# A nanobody on the helices of a prefoldin subunit

The starting design is a 113-residue nanobody that sets its three binding loops, CDR1 to CDR3, against a helical surface of the prefoldin subunit 5-like protein from Hydroidolina.

Target sequence: MAAVQESAANSQIQQIPLSQLSIQQLDQIKRDIEQEISVLSDSLNALKSAQQKFSDSLDNLTLISKENEGKALMVPITSSMYIPGIMDTSEKVLVDIGTGYYAEKSVDEAKKYFRRKIEFVAKQIDKVHPALSEKSKIRNALIEELSSKVSQHMAQQAPKNPVVKPVK

Starting design: EVQLVESGGGVVQPGGSLRLSCVASRIISRTSVMAWYRQTPGNQRDWLATIYGRSDTEYADSVKGRFTVSRDNAKNTVYLQMNSLRPEDTALYYCRDNSNGYWGQGTLVTVSS

Predicted structure:
Amino acid sequence: MAAVQESAANSQIQQIPLSQLSIQQLDQIKRDIEQEISVLSDSLNALKSAQQKFSDSLDNLTLISKENEGKALMVPITSSMYIPGIMDTSEKVLVDIGTGYYAEKSVDEAKKYFRRKIEFVAKQIDKVHPALSEKSKIRNALIEELSSKVSQHMAQQAPKNPVVKPVK
Amino acid sequence: EVQLVESGGGVVQPGGSLRLSCVASRIISRTSVMAWYRQTPGNQRDWLATIYGRSDTEYADSVKGRFTVSRDNAKNTVYLQMNSLRPEDTALYYCRDNSNGYWGQGTLVTVSS
């Protein structure tokens, strides 16, 4: 990435230096990158939330399989998994597989399923973090250049003031 | 960002025990997935153990029965208890926050007479 290959704002060449872009162009690119950052941030939060639910399911599988044997209760294990009726801890559970369908699994198979889902989510989180970091760096560079150009533009006007546009 | 600091490494004789600690600089969620790895020179890091949630654990076959991972969320710490150590357990041991992709700096364990 370096000074020659930045994001969409500099996705060309050697890329046009930010200093050559107008205030209007810089502002539009900043808004675009902020939208991309928002999407990535939302994705990261959704991934972390999903991982937490899978971890909760693992915790509850151990508790349900041993402590609730023989009880006639509808026990919520997670927001996505319930055990109906009298619990036989050596038998099967229904696992929400994320598409509106449930799969019948043994307790051991269910634990393996949730461990694998947790690992998959962790790998996706690893992909999102670098992308978010890179776009945040680009956003900061755009803000800095925009502030510089606004200050320069205001210095070129008649003396003064204020406040038609934010200065830094 | 979370910094992870491992400690507890050292020199131990074969058959000995060590307990490694991994302290996070900020409170880690009790649902965070934490793992231990080790690395010998010239090799990739080898996964050893993972703790999911409060107490669900998984171990590599090479350490199953000898190593135990645990956590104390009140102390913001994850532990690796290593028993029956062998010379081939000599390595740099790393803690990892798998939920966020952070690595510690590592702590050296040397098993030799």

Numbering is sequential along each chain and follows no antibody scheme. In CDR1, T31 rests against target Q52 and S55, and V33 against target I118. In CDR2, Y52 lies across target L58, R115 and I118 and hydrogen-bonds to E119. Salt bridges join binder R54 to target D59, binder D56 to target K111 and R115, and binder E58 to target R115 and R116. In CDR3, R96 pairs with target D126.

All structures and changes in binding described here are predicted, not measured. Each candidate makes swaps in the current lead, the best binder so far, and is judged against it.

## CDR1 and the edge of CDR3

The first candidate, T31→S with Y102→Q, is predicted to enhance affinity. Serine lacks threonine's methyl group and no longer rests against target S55, but it keeps the backbone hydrogen bond there and the contact with target Q52. Neither residue at binder position 102 touches the target consistently, so the contacts do not explain the gain. Both swaps enter the current lead.

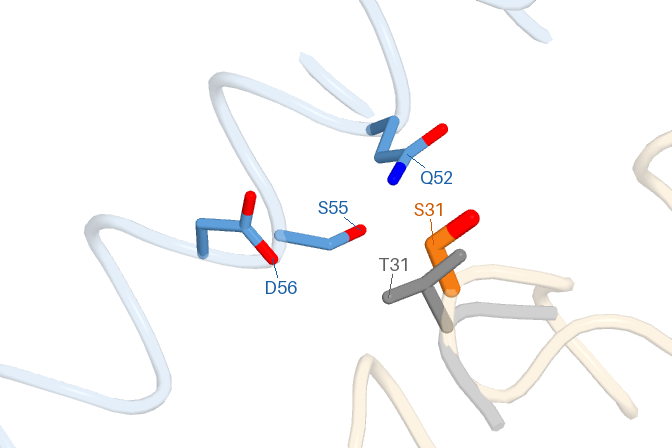
T31→S beside target Q52, S55 and D56, with the old side chain gray, the new one orange and target residues blue. Each close-up shows one of several predicted models, with close polar atoms joined by dashes; the text goes by what most predictions agree on, which may be fewer bonds.

## The CDR2 aspartate and its neighbours

Candidate D56→F with G101→L behaves as a severely compromised binder in the model, with no reliable placement on the target. Phenylalanine might preserve the aspartate's contact with target L58, but cannot pair with the positive charges of K111 and R115. Leucine also adds bulk where glycine grazed target D126, so either swap could be responsible.

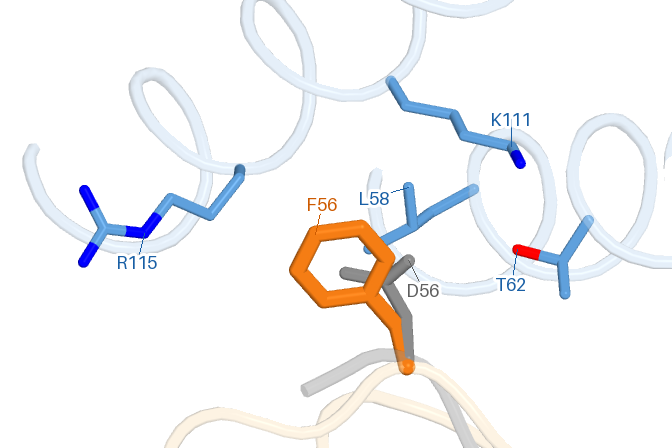
D56→F among target L58, T62, K111 and R115.

The computed effect of D56→I with S99→N on binding is strongly negative, and again no dependable complex emerges. Isoleucine removes the same negative charge, while asparagine replaces a serine that hydrogen-bonded to target Q51.

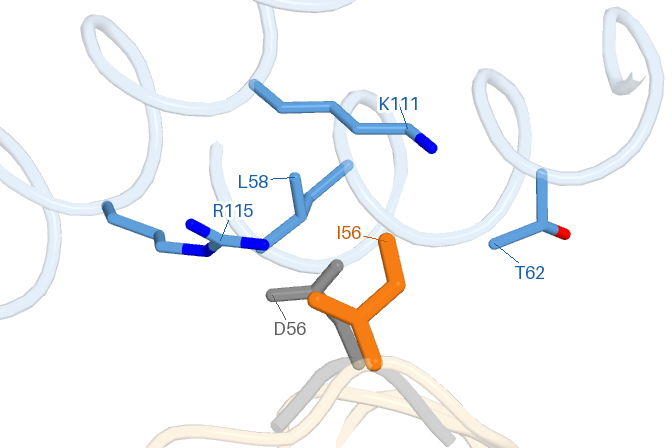
D56→I with target L58, T62, K111 and R115.

G53→R with D56→V is predicted to weaken binding greatly, leaving the binder's position uncertain. Arginine needs far more room than the glycine that skimmed target S55 and D59. Each hydrophobic replacement of binder D56 comes with another swap, but their shared outcome suggests that this basic patch favors a carboxylate.

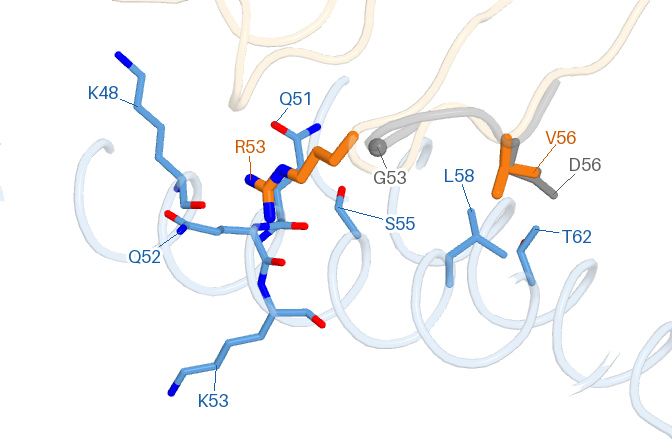
G53→R and D56→V laid onto the earlier pose, with target residues including Q52, S55, L58 and T62.

In the modelled complex, S55→D with S99→N is roughly affinity-neutral. Binder position 55 loses its light contact with target D59 and T62, while N99 leans on target Q51 and hydrogen-bonds to target Q52 and S55. The nanobody shifts, gaining a hydrogen bond from R96 to the backbone of target A122 but separating Y52 from target E119. Gains and losses appear to cancel, and the current lead stands.

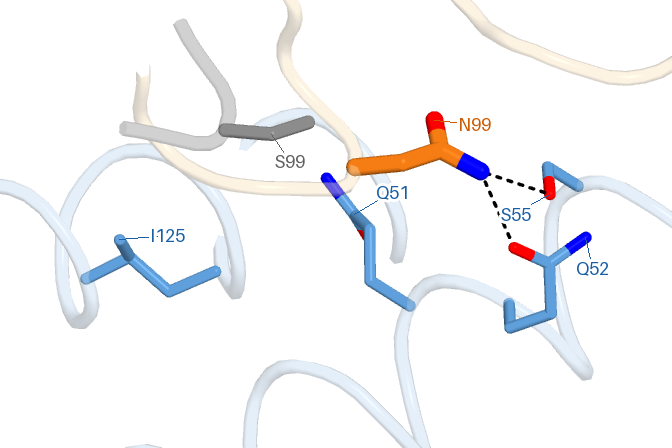
S99→N near target Q51, Q52, S55 and I125.

## Across CDR2 and CDR3

Candidate Y52→T with S99→G is modelled as a much poorer binder, without a trustworthy orientation. The tyrosine spanned target L58, R115, I118 and E119, combining a broad ring with a hydrogen-bonding tip, and threonine is probably too short to do likewise. Glycine also removes the serine side chain near target Q51.

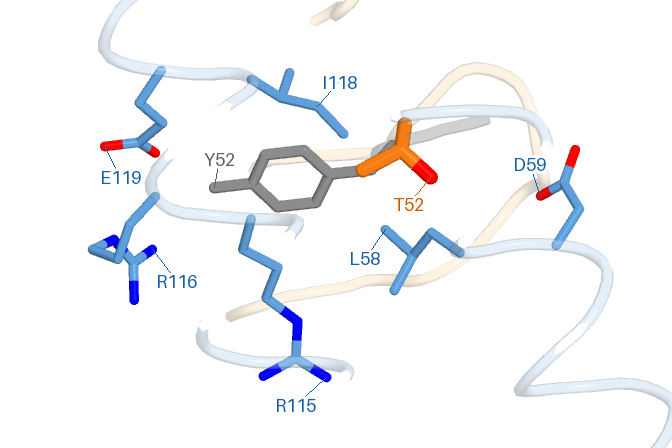
Y52→T laid onto the earlier pose, near target L58, R115, I118 and E119.

The predicted effect of G53→R with R54→S on binding is sharply negative, and the geometry is unresolved. The pair moves an arginine one place earlier in the loop. Since R54 holds target D59 through a backbone hydrogen bond in the current lead, crowding or a changed loop shape is a plausible cause.

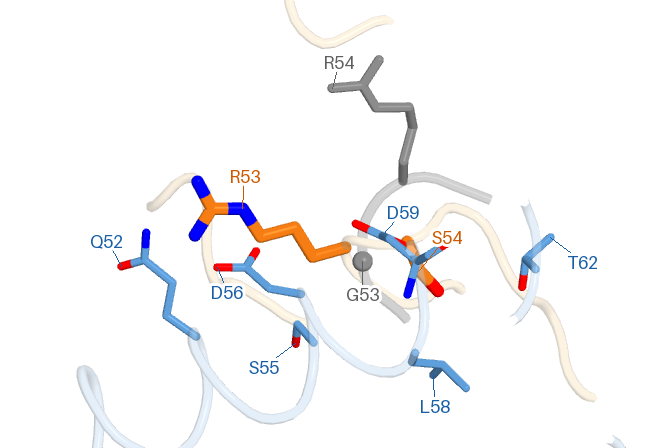
G53→R and R54→S laid onto the earlier pose, beside target S55, L58, D59 and T62.

E58→D with S99→Y is predicted to weaken binding. Aspartate keeps the charge but loses glutamate's salt bridges to target R115 and R116, which suggests that reach matters. Tyrosine trades the hydrogen bond to target Q51 for packing against K48, so the cost cannot be assigned to one swap.

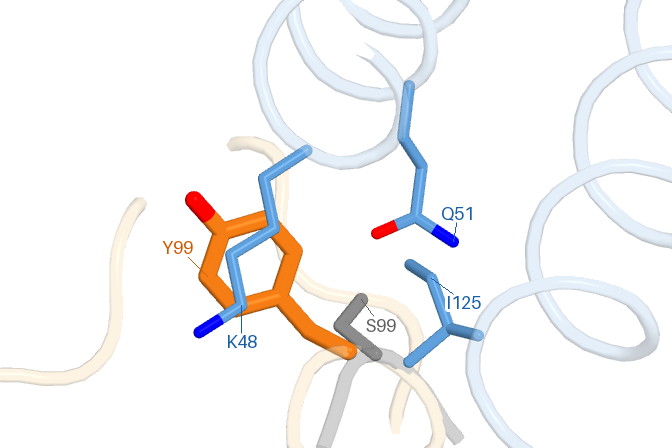
S99→Y beside target K48, Q51 and I125.

Y52→D with N100→Y is computed to be a strongly affinity-reducing change, with no credible bound arrangement. Aspartate removes the aromatic surface and would bring a negative charge near target E119. Tyrosine meanwhile replaces an asparagine that hydrogen-bonded to target K48.

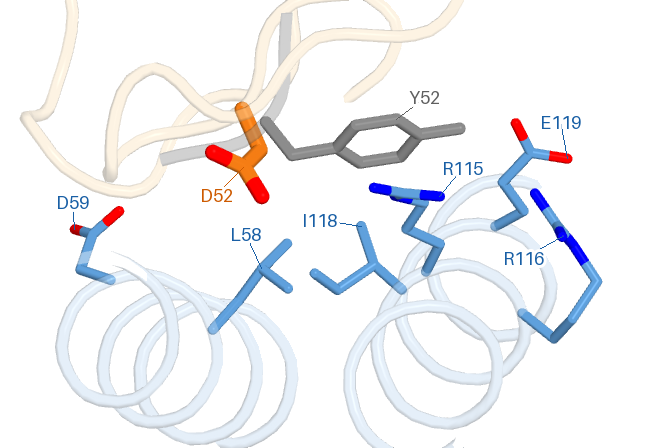
Y52→D laid onto the earlier pose, among target L58, R115, I118 and E119.

Candidate R54→K with R96→H behaves as an improved binder in the prediction. Lysine retains the backbone hydrogen bond to target D59 and also lies against that residue, while histidine gives up the salt bridge to target D126. Binder N98 gains hydrogen bonds to target Q51 and the A122 backbone, although binder D56 loses target K111 and some packing on L58 and I118 disappears. The benefit may lie in this overall resettling, and both swaps are carried forward.

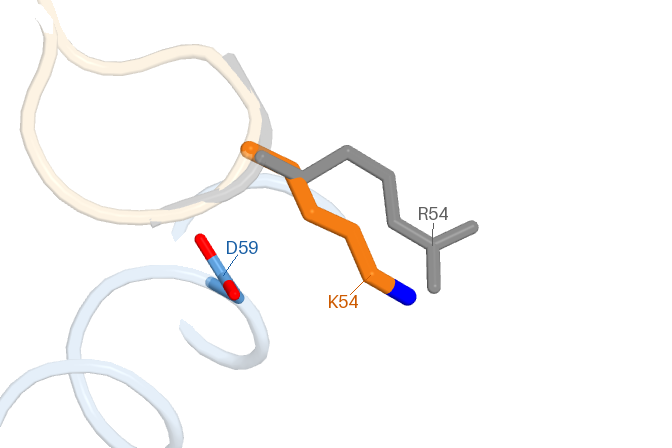
R54→K beside target D59.

The expected effect of K54→R with S99→N on binding is strongly negative. The restored arginine keeps only the backbone hydrogen bond to target D59. Binder position 99 still bonds to target Q51 and now touches A122, but loses its backbone hydrogen bond to H129. The salt bridge from binder D56 to target K111 returns, apparently without compensating.

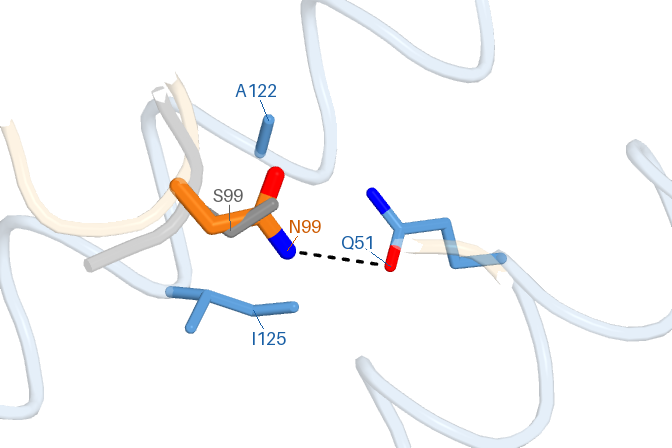
S99→N near target Q51, A122 and I125, with the old binder laid onto the new pose.

## The CDR3 and CDR1 surface

S99→N alone is predicted to weaken binding. Again the link to target H129 goes, and asparagine meets target A122 as binder N98 loses contact there, suggesting that the larger side chain unsettles the loop. Its earlier tolerance came with a different lead, a second swap and a shifted pose. The penalty is smaller than with K54→R included, implying that lysine suits position 54 better here.

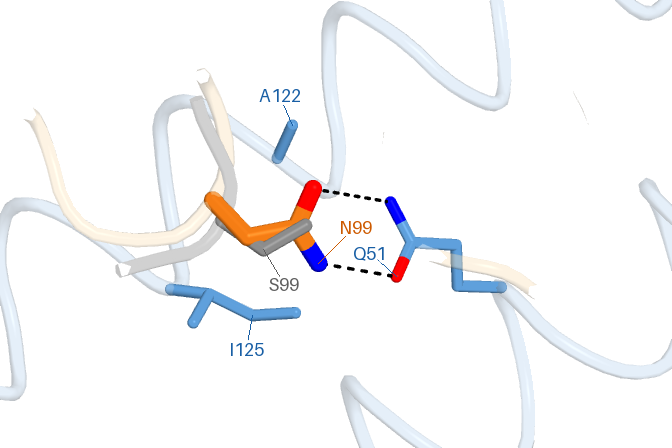
S99→N with target Q51, A122 and I125, the old binder overlaid on the new pose.

For the modelled complex, N100→Y is about affinity-neutral and is not kept. A hydrogen bond to target K48 gives way to ring packing against I125 and H129, seemingly an even exchange. Although the lead has since changed, this tolerance points to Y52→D as the likelier cause of the earlier paired loss.

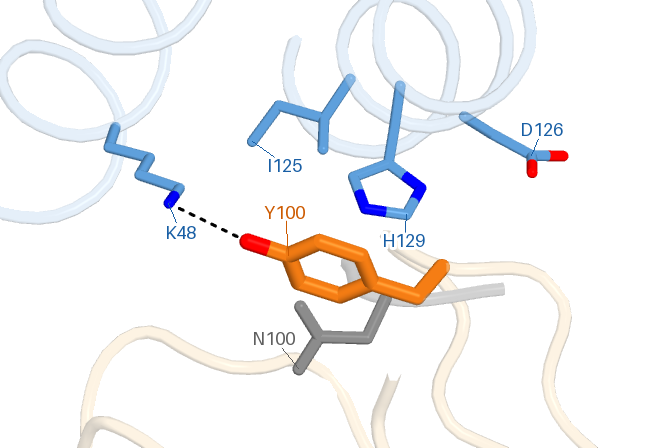
N100→Y among target K48, I125, D126 and H129, with the old binder laid onto the new pose.

Candidate R30→S is predicted to be a far weaker binder. The arginine only brushes target Q52, and serine makes no lasting contact. Elsewhere, binder Y52 stops packing against target E119 and binder N98 loses hydrogen bonds. The direct contacts do not explain so large an effect.

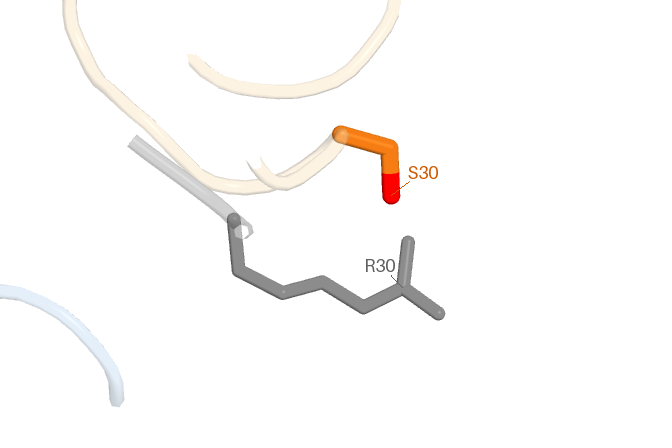
R30→S with the old binder laid onto the new pose and no target residue near enough to draw.

The modelled effect of V33→S with N100→S on binding is heavily negative, and the nanobody cannot be placed reliably. Valine lay against target Q51, while asparagine reached target K48. Serine offers less nonpolar surface than the former and less reach than the latter, and either loss may matter.

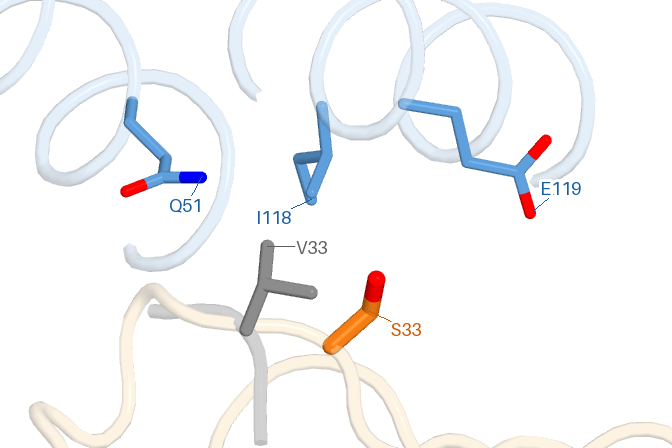
V33→S near target Q51, I118 and E119.

N98→G is predicted to strengthen binding and joins the current lead. Asparagine bonded to target Q51, D126 and the A122 backbone, whereas glycine makes only a backbone hydrogen bond to Q51. The loop's backbone links to target H129 also go, but binder V33, Y52 and E58 regain contacts with target I118, L58 and R115, respectively. Glycine's small size and flexibility may let the other loops seat better.

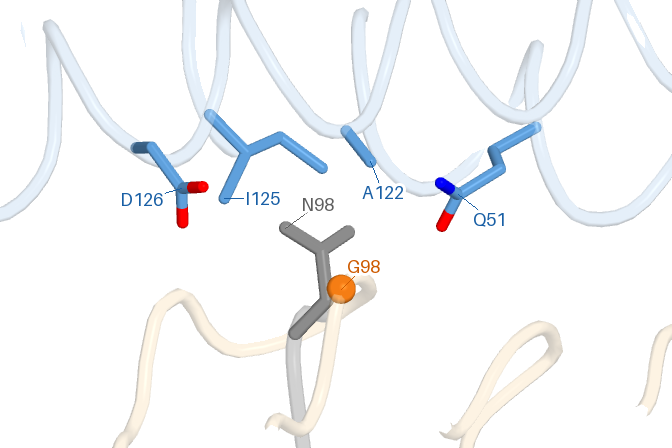
N98→G among target Q51, A122, I125 and D126.

G53→L with S99→N is computed to reduce affinity greatly. Leucine presses against target S55 and D59, which glycine only skimmed, and binder K54 loses its backbone hydrogen bond to D59. Binder position 99 still bonds to target Q51. Bulk at position 53 may displace CDR2, although S99→N could share the responsibility.

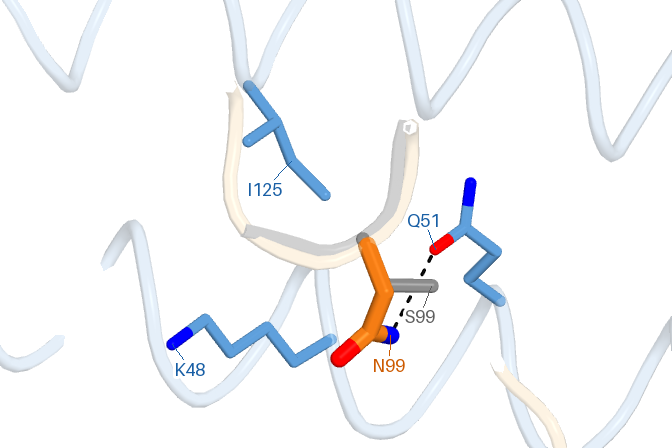
S99→N beside target K48, Q51 and I125.

## The whole interface

The best design carries T31→S, R54→K, R96→H, N98→G and Y102→Q. It is predicted to bind far better than the starting design, with moderate confidence in the modelled interface.

Final design: EVQLVESGGGVVQPGGSLRLSCVASRIISRSSVMAWYRQTPGNQRDWLATIYGKSDTEYADSVKGRFTVSRDNAKNTVYLQMNSLRPEDTALYYCHDGSNGQWGQGTLVTVSS

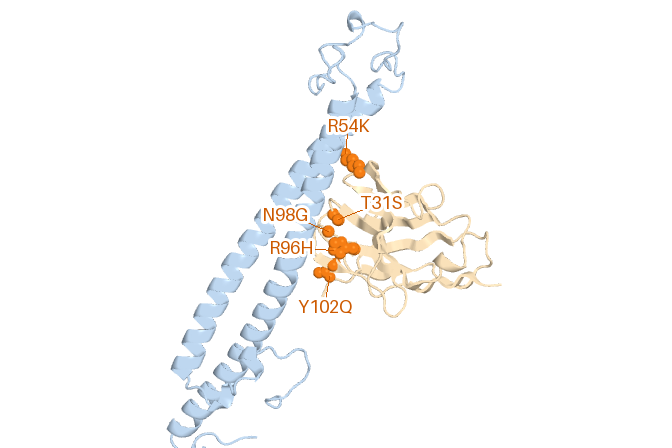
The final complex, with the target pale blue, the binder pale orange and side chains that differ from the start as orange spheres.

The predictions favor a binder anchored through CDR2. Tyrosine at 52 covers target L58, R115 and I118 and bonds to E119. Aspartate at 56 and the longer glutamate at 58 pair with target R115, and lysine at 54 meets target D59. In CDR1, they favor keeping R30, for unclear reasons, and the nonpolar V33 against target I118. In CDR3, small residues at 98 and 99 bond to target Q51, while the polar H96, N100 and Q102 reach target D126, K48 and H129, respectively. Position 100 also tolerates tyrosine in the one lead where it is tried alone.

The predictions disfavor short side chains at binder position 52, bulk at 53, hydrophobic residues at 56, a shorter acid at 58 and, in most settings, anything larger than serine at 99, though much of this evidence comes from paired swaps. Overall, they appear to favor loops that seat well together, even at the cost of an individual salt bridge or hydrogen bond.